# Nanobody mutations at the interface with a Shewanella DUF2384 protein

The target was the DUF2384 domain-containing protein from Shewanella sp. SG41-4.

Target sequence: MTTKDEFDALLINHDDVKKEVLALFNGRCDVALEWLKETRPQLMGVSPSSIIDTDKQRVLDLIFQIKTGDIS

Starting nanobody, numbered sequentially along its chain: QVQLVESGGGLVQPGGSLRLSCVASGFTFEFWIENWFRQAPGKEREFVAGVILASDETYYADSVKGRFTVSRDDAKNTVYLQMNSLKPEDTGVYYCKRQGVLRDDYLWGQGTQVTVSS

The two are predicted to dock like this:
Amino acid sequence: MTTKDEFDALLINHDDVKKEVLALFNGRCDVALEWLKETRPQLMGVSPSSIIDTDKQRVLDLIFQIKTGDIS
Amino acid sequence: QVQLVESGGGLVQPGGSLRLSCVASGFTFEFWIENWFRQAPGKEREFVAGVILASDETYYADSVKGRFTVSRDDAKNTVYLQMNSLKPEDTGVYYCKRQGVLRDDYLWGQGTQVTVSS
Repeated sequence: MTTKDEFDALLINHDDVKKEVLALFNGRCDVALEWLKETRPQLMGVSPSSIIDTDKQRVLDLIFQIKTGDIS
Repeated sequence: QVQLVESGGGLVQPGGSLRLSCVASGFTFEFWIENWFRQAPGKEREFVAGVILASDETYYADSVKGRFTVSRDDAKNTVYLQMNSLKPEDTGVYYCKRQGVLRDDYLWGQGTQVTVSS
């Protein structure tokens, strides 16, 4: 399974998140996938990928906080 | 070593225009966002506009949409904020900020004063 295949599989039902992370990383699926898998203090120590199916709004909110400089 | 320097602020009448510059130096990582913020006396700093440097996607606060435009000159490592149709409520110190996307790194500039008054 390629990195692109894993990325597409992770985000198969999440076109909104897929669009946002590809914009952050200029279409680099490999970098976007790494970002999705890394645990985040802003998500209380879980990764975006671990909550994408159960609490997608928190992932979208994190992306907006990054874009608007409202993270710490 | 790493630095952001704003310039281009000044006094302008309502309806006028200014172009702010944010010159970046010393940044070695890819995938940054650059934002503009402003702060009026006695108020909290507020988001104005931003750009995702990797993809050139720009985005704006509702209060400035249609009047302000972000642009860049990569050769000069500079991001611009073109401010048109300025209003007294646009008065404040304008800051550029770089936010790392992969790393939780950020840097603020020192600010440049914009005053919109008759």

All structures and binding outcomes reported here were computed rather than measured.

## CDR1 and CDR2 around target K67

The first design combined N35Y, I52M and K97S. Binder N35 and K97 had hydrogen-bonded to the target backbone at K67 and G69, respectively, while I52 lay against target A23, L24 and K67. Engineered into the starting nanobody, which served as the initial template, these mutations loosened predicted binding. No reliable pose emerged, so the loss of the hydrogen bonds was only a possible cause.

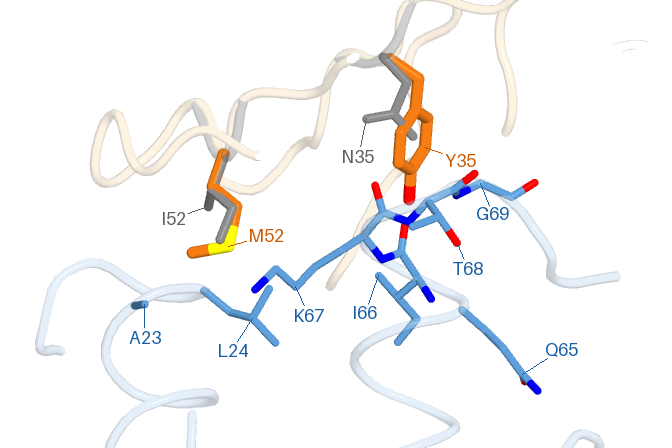
N35Y and I52M are overlaid on the template's pose near target L24 and K67, with old side chains gray, new ones orange and target residues blue. Dashes in these pictures mark polar contacts in a single prediction; a bond that most other predictions lack is treated as absent in the text.

A54L and E57N came next. The backbone of binder A54 had bonded to target N26, and E57 had formed a salt bridge with target K67, close to the like-charged E20. As a result of the pair, predicted affinity decreased sharply. The binder could not be placed with confidence, although asparagine would necessarily forfeit the salt bridge.

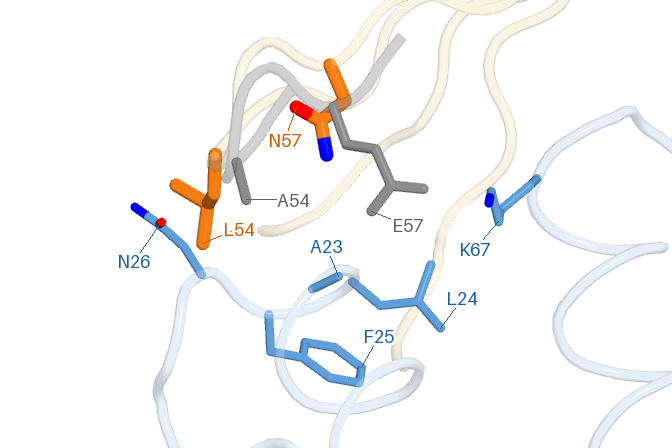
A54L and E57N are shown near target N26 and K67.

I33V and Y59L altered binder I33, which touched target I66 and K67, and Y59, which lay on K67 and bonded to its backbone. With these mutations, predicted affinity rose, and the design became the template. Both smaller side chains kept their packing partners, although the tyrosine's hydrogen bond was lost. Binder A54 gained contact with target F25 and N26, and D104 bonded to target Q42. Reduced bulk may have allowed a better fit, but neither mutation was tested alone.

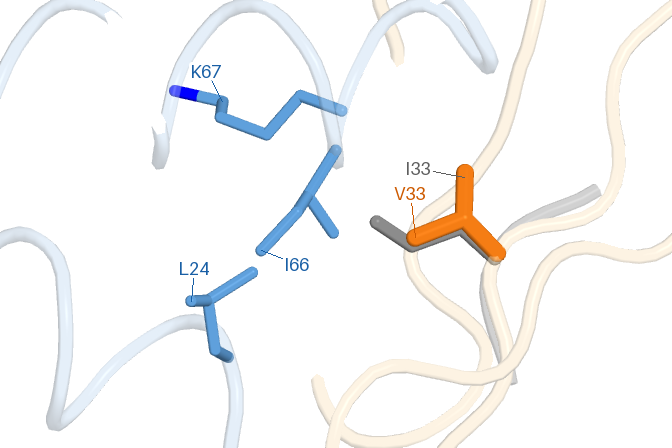
I33V is shown beside target L24, I66 and K67.

I52V shortened a binder side chain resting on target L24 and K67. The binder bearing it was predicted to engage the target far more tightly and became the template. Valine kept the same partners, while binder S55 lost its hydrogen bond to the backbone of target A23. The contacts did not explain the gain, though a cramped site would favor the smaller residue.

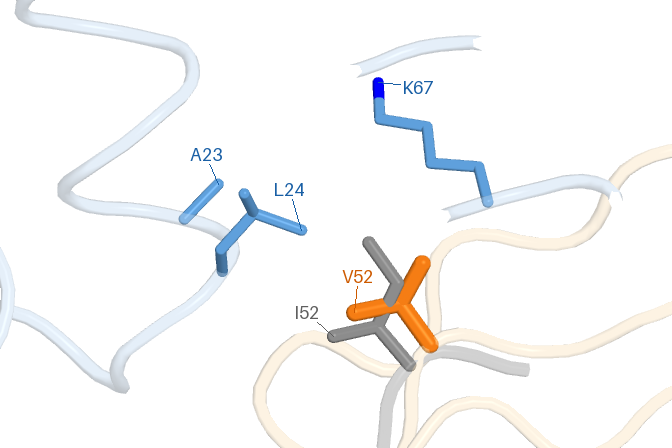
I52V is shown beside target A23, L24 and K67.

## The CDR3 edge and the K67 face

L59F, D104W and Y106D were introduced together. Binder L59 had touched target F64 and K67, D104 had bonded to Q42, and Y106 had rested on S72. This variant was predicted to be strongly affinity-lowering. F59 traded target F64 for T68, W104 merely packed against Q42, and D106 made no lasting contact. Weaker attachment along the CDR3 edge may have contributed.

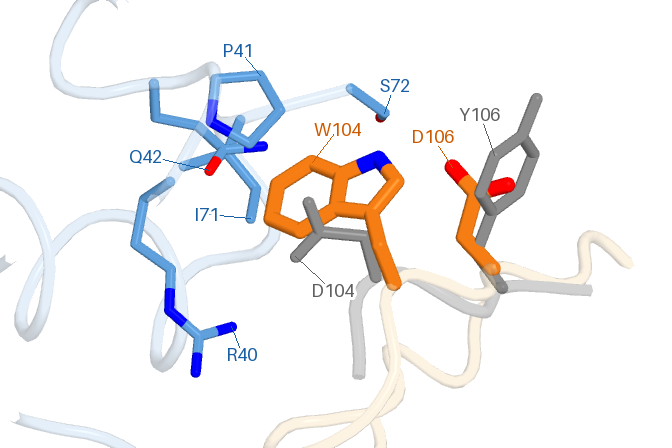
D104W and Y106D are shown near target R40, Q42 and S72.

N35Y, V52Y and E57Y placed tyrosines around target K67. In the template, binder N35 bonded to the target backbone at K67 and G69, V52 contacted L24 and K67, and E57 paired with the K67 charge. Modelling suggested that the mutations greatly hindered recognition. No dependable pose was found, but the rings plausibly crowded this face while removing its salt bridge.

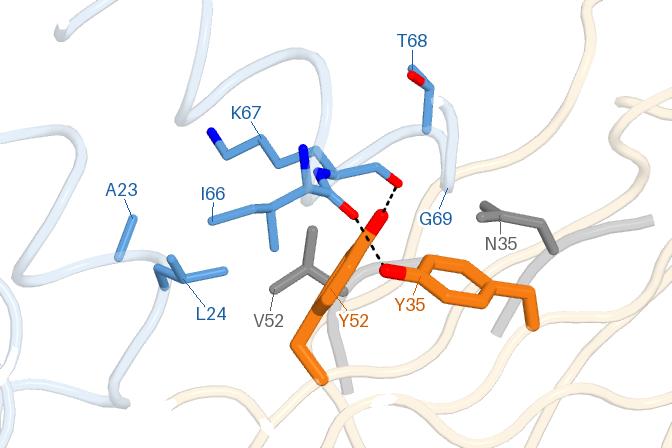
N35Y and V52Y are shown near target L24, K67 and G69.

S55N and L59Y replaced binder residues that packed on target A23 and on F64 and K67, respectively. Engineered into the template, they loosened predicted binding substantially. N55 only grazed A23, and Y59 bonded to K67 but no longer touched F64. The added hydrogen bond apparently did not offset the lost packing.

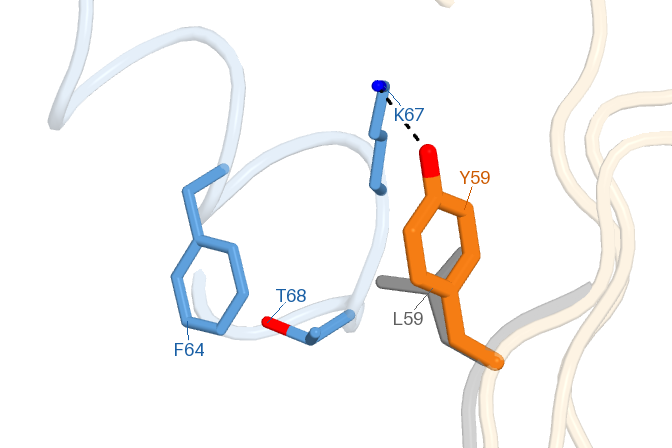
L59Y is shown beside target F64, K67 and T68.

E57D shortened the binder glutamate that both lay along target K67 and formed a salt bridge with it. As a result, predicted affinity decreased steeply. Aspartate lost both interactions and only brushed target A23. Because the charge was unchanged, the likely cause was insufficient reach.

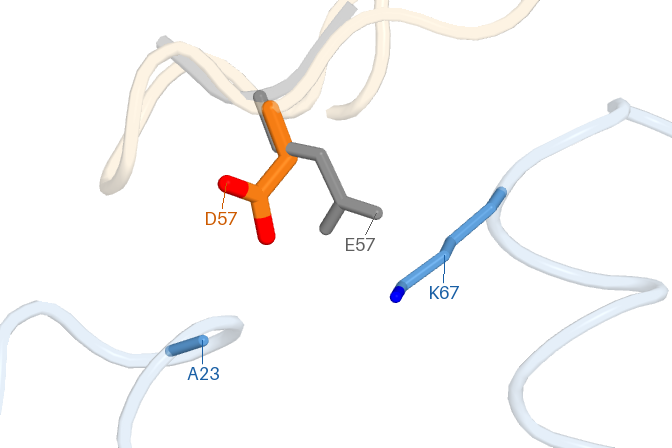
E57D is shown near target A23 and K67.

## The F25 patch and the target's C-terminal loop

V101T changed a binder residue that packed against target L24, F25 and I66 and bonded through its backbone to W35. With this mutation alone, predicted affinity fell markedly, and no pose could be trusted. Threonine resembles valine in shape, so placing a hydroxyl in a hydrophobic patch was the probable penalty.

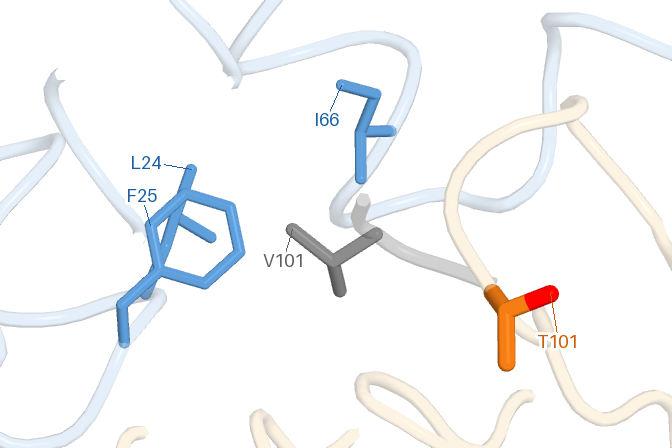
V101T is overlaid on the template's pose beside target L24, F25 and I66.

The next design carried F31Y, Q99F and V101I. Binder F31 had touched target F25 and V31, Q99 had contacted G69 and I71 and bonded to S72, and V101 had occupied the hydrophobic patch. This binder was predicted to engage the target more tightly and became the template. Y31 kept its packing and added a hydrogen bond to target R28, F99 lay on I66 and I71, and I101 stayed in the patch, its backbone now bonded to R40. Binder D104 exchanged its bond to target Q42 for a salt bridge with R40, and K97 gained a bond to the backbone of target I71. Fuller hydrophobic coverage and the new polar contacts may both have helped, though no single mutation could be credited.

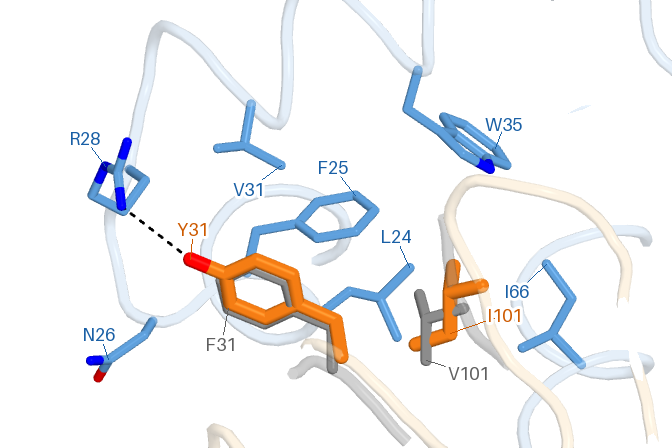
V101I and F31Y are shown near target L24, F25, R28, V31 and I66.

V52I and K97V altered the binder's contact with target L24 and K67 and its bonds to the target backbone at G69 and I71. The variant was predicted to be strongly affinity-lowering. I52 kept the same partners, but V97 had no persistent contact. Both mutations were suspect, since valine cannot replace lysine's hydrogen bonds and isoleucine had already fared worse at position 52.

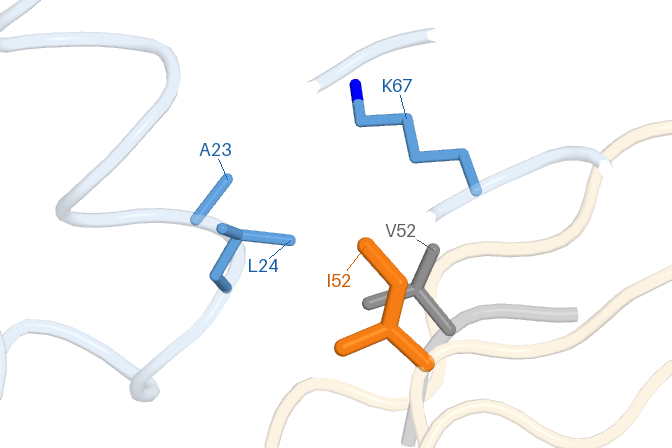
V52I is shown beside target A23, L24 and K67.

E30D, N35L and L59N followed. Binder E30 had skimmed target R28, N35 had bonded to the backbone of K67 and G69, and L59 had rested on K67. Modelling suggested that the combination hindered recognition. D30 made no stable contact, L35 packed on target T68 and G69 without hydrogen bonds, and N59 moved to T68. Binder K97 also lost its bond to G69, so poorer pairing with the target backbone was a likely cause.

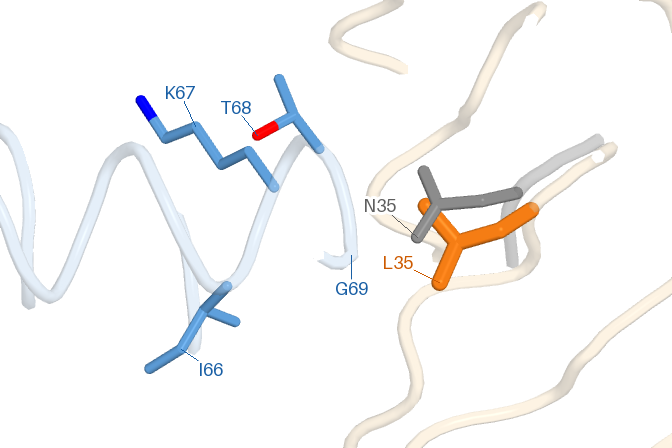
N35L is shown beside target K67, T68 and G69.

Y31G and I101L replaced binder Y31, which contacted target F25, V31 and R28, and I101, which sat on L24, F25 and I66. Engineered into the template, they greatly loosened predicted binding. L101 retained its packing partners, whereas G31 made no lasting contact. Removal of the aromatic ring was therefore the more plausible cause.

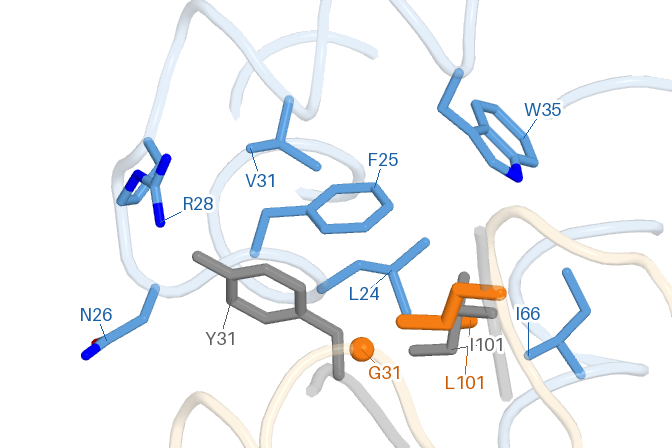
I101L and Y31G are shown near target L24, F25, R28, V31 and I66.

Y31F and L102I changed binder residues that shared target F25 and V31; Y31 also bonded to R28, and the L102 backbone to R40. As a result, predicted affinity decreased sharply. The pose shifted, F31 disengaged, and I102 only grazed target E34. Because phenylalanine had packed normally at position 31 in earlier templates, the different branching of I102 may have driven the shift.

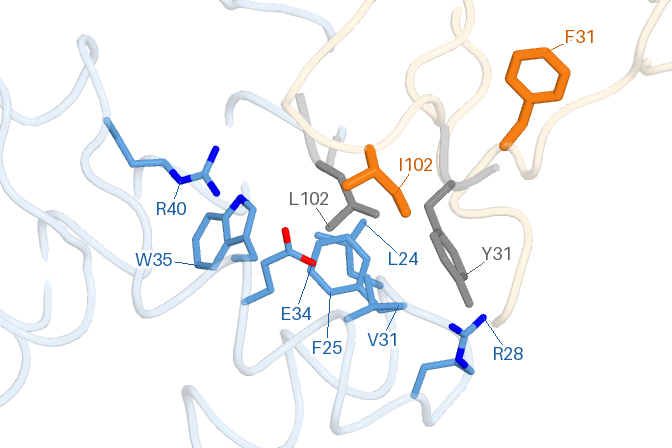
L102I and Y31F are shown near target F25, R28, V31 and E34.

## Side chains flanking target I66 and K67

N35K and V52K put lysines where the binder had bonded to the target backbone at K67 and G69 and packed on L24 and K67. With these mutations, predicted affinity fell steeply. No credible pose was obtained, but long, positive side chains would be expected to fit poorly beside target K67.

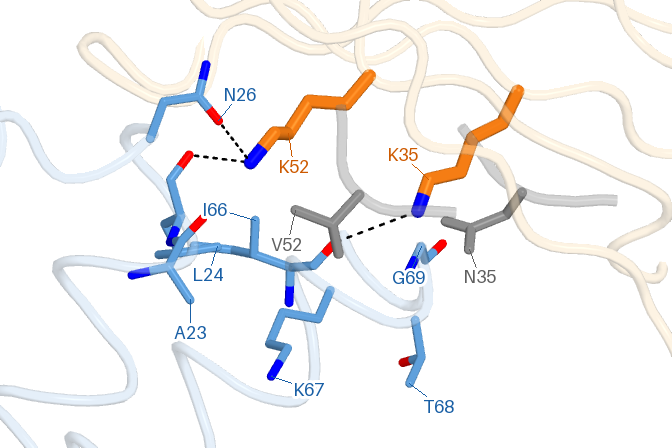
N35K and V52K are shown near target L24, K67 and G69.

Y31F, L59G and F99W altered binder residues that respectively bonded to target R28, lay on K67, and covered I66 and I71. The binder bearing them was predicted to engage the target much less tightly. F31 kept its packing but lost the R28 bond, G59 made no steady contact, and W99 retained only I66. Binder K97 also lost its bond to target I71. These losses probably accumulated.

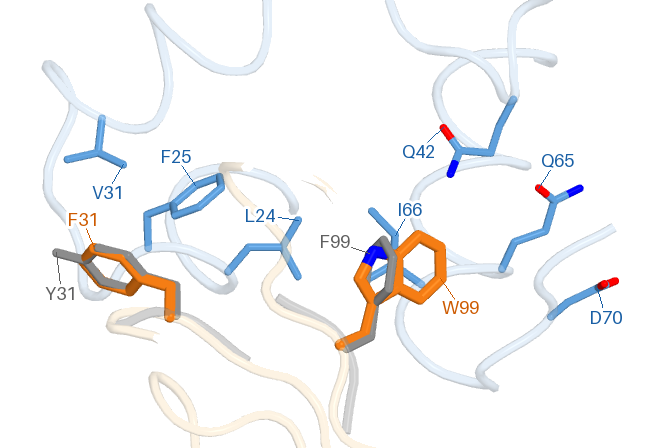
Y31F and F99W are shown near target F25, V31 and I66.

V33Y and N35Y enlarged binder V33, which touched target I66 and K67, and N35, which bonded to the adjoining target backbone. The variant was predicted to be strongly affinity-lowering. Its pose remained uncertain, as in every design containing N35Y, and crowding was a plausible explanation.

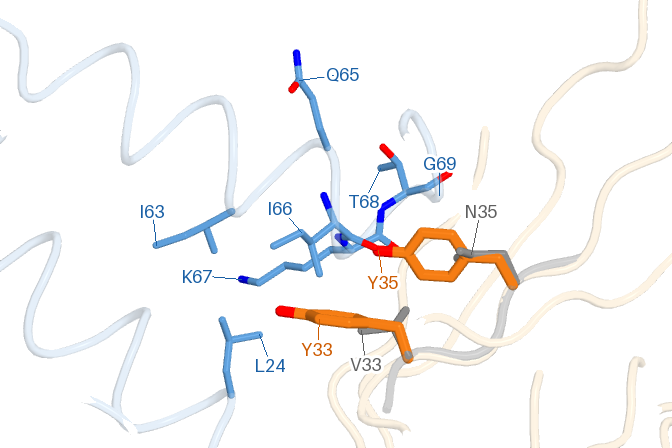
N35Y and V33Y are overlaid on the template's pose near target I66, K67 and G69.

V52L and L59Y enlarged binder residues that both touched target K67, with V52 also meeting L24. Modelling suggested that they hindered recognition. L52 additionally reached target A23 and Y59 bonded to the K67 backbone, but binder E57 no longer packed along K67. The extra bulk may have disturbed the fit despite the added contacts.

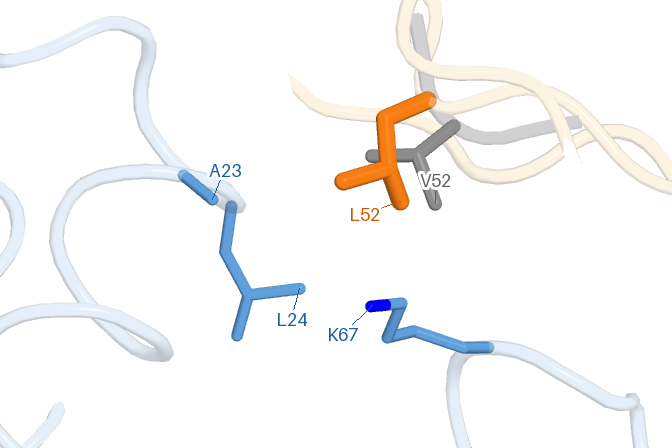
V52L is shown beside target A23, L24 and K67.

## The complex and the target's preferences

The best design carried F31Y, I33V, I52V, Y59L, Q99F and V101I. It was predicted to bind far better than the starting nanobody, and its interface was modelled with confidence.

Best design: QVQLVESGGGLVQPGGSLRLSCVASGFTFEYWVENWFRQAPGKEREFVAGVVLASDETLYADSVKGRFTVSRDDAKNTVYLQMNSLKPEDTGVYYCKRFGILRDDYLWGQGTQVTVSS

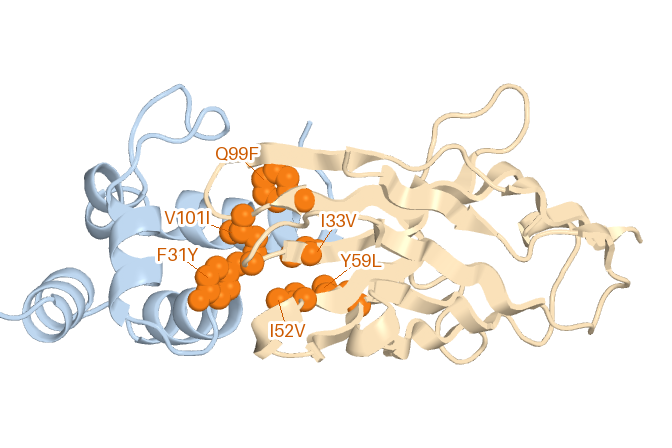
The final complex is shown with the target pale blue, the binder pale orange and the side chains that differ from the start as orange spheres.

The predictions favored nonpolar coverage of target L24, F25, V31, I66 and I71 by binder Y31, F99, I101 and L102, with the Y31 hydroxyl reaching target R28. Around target K67, they favored compact aliphatic residues at binder positions 33, 52 and 59, and a glutamate at 57 long enough to form the salt bridge. Binder N35 and K97 supplied hydrogen bonds to the target backbone at K67, G69 and I71, while framework F37 and F47 packed against G69 and T68, and D104 paired with target R40.

Single mutations gave the clearest guidance: the predictions preferred valine to isoleucine at binder position 52 and disfavored aspartate at 57 and threonine at 101. Less directly, the combined mutations argued against bulky or positive residues at 35 and 52, loss of the hydrogen-bond donors at 35 and 97, and removal of the ring at 31.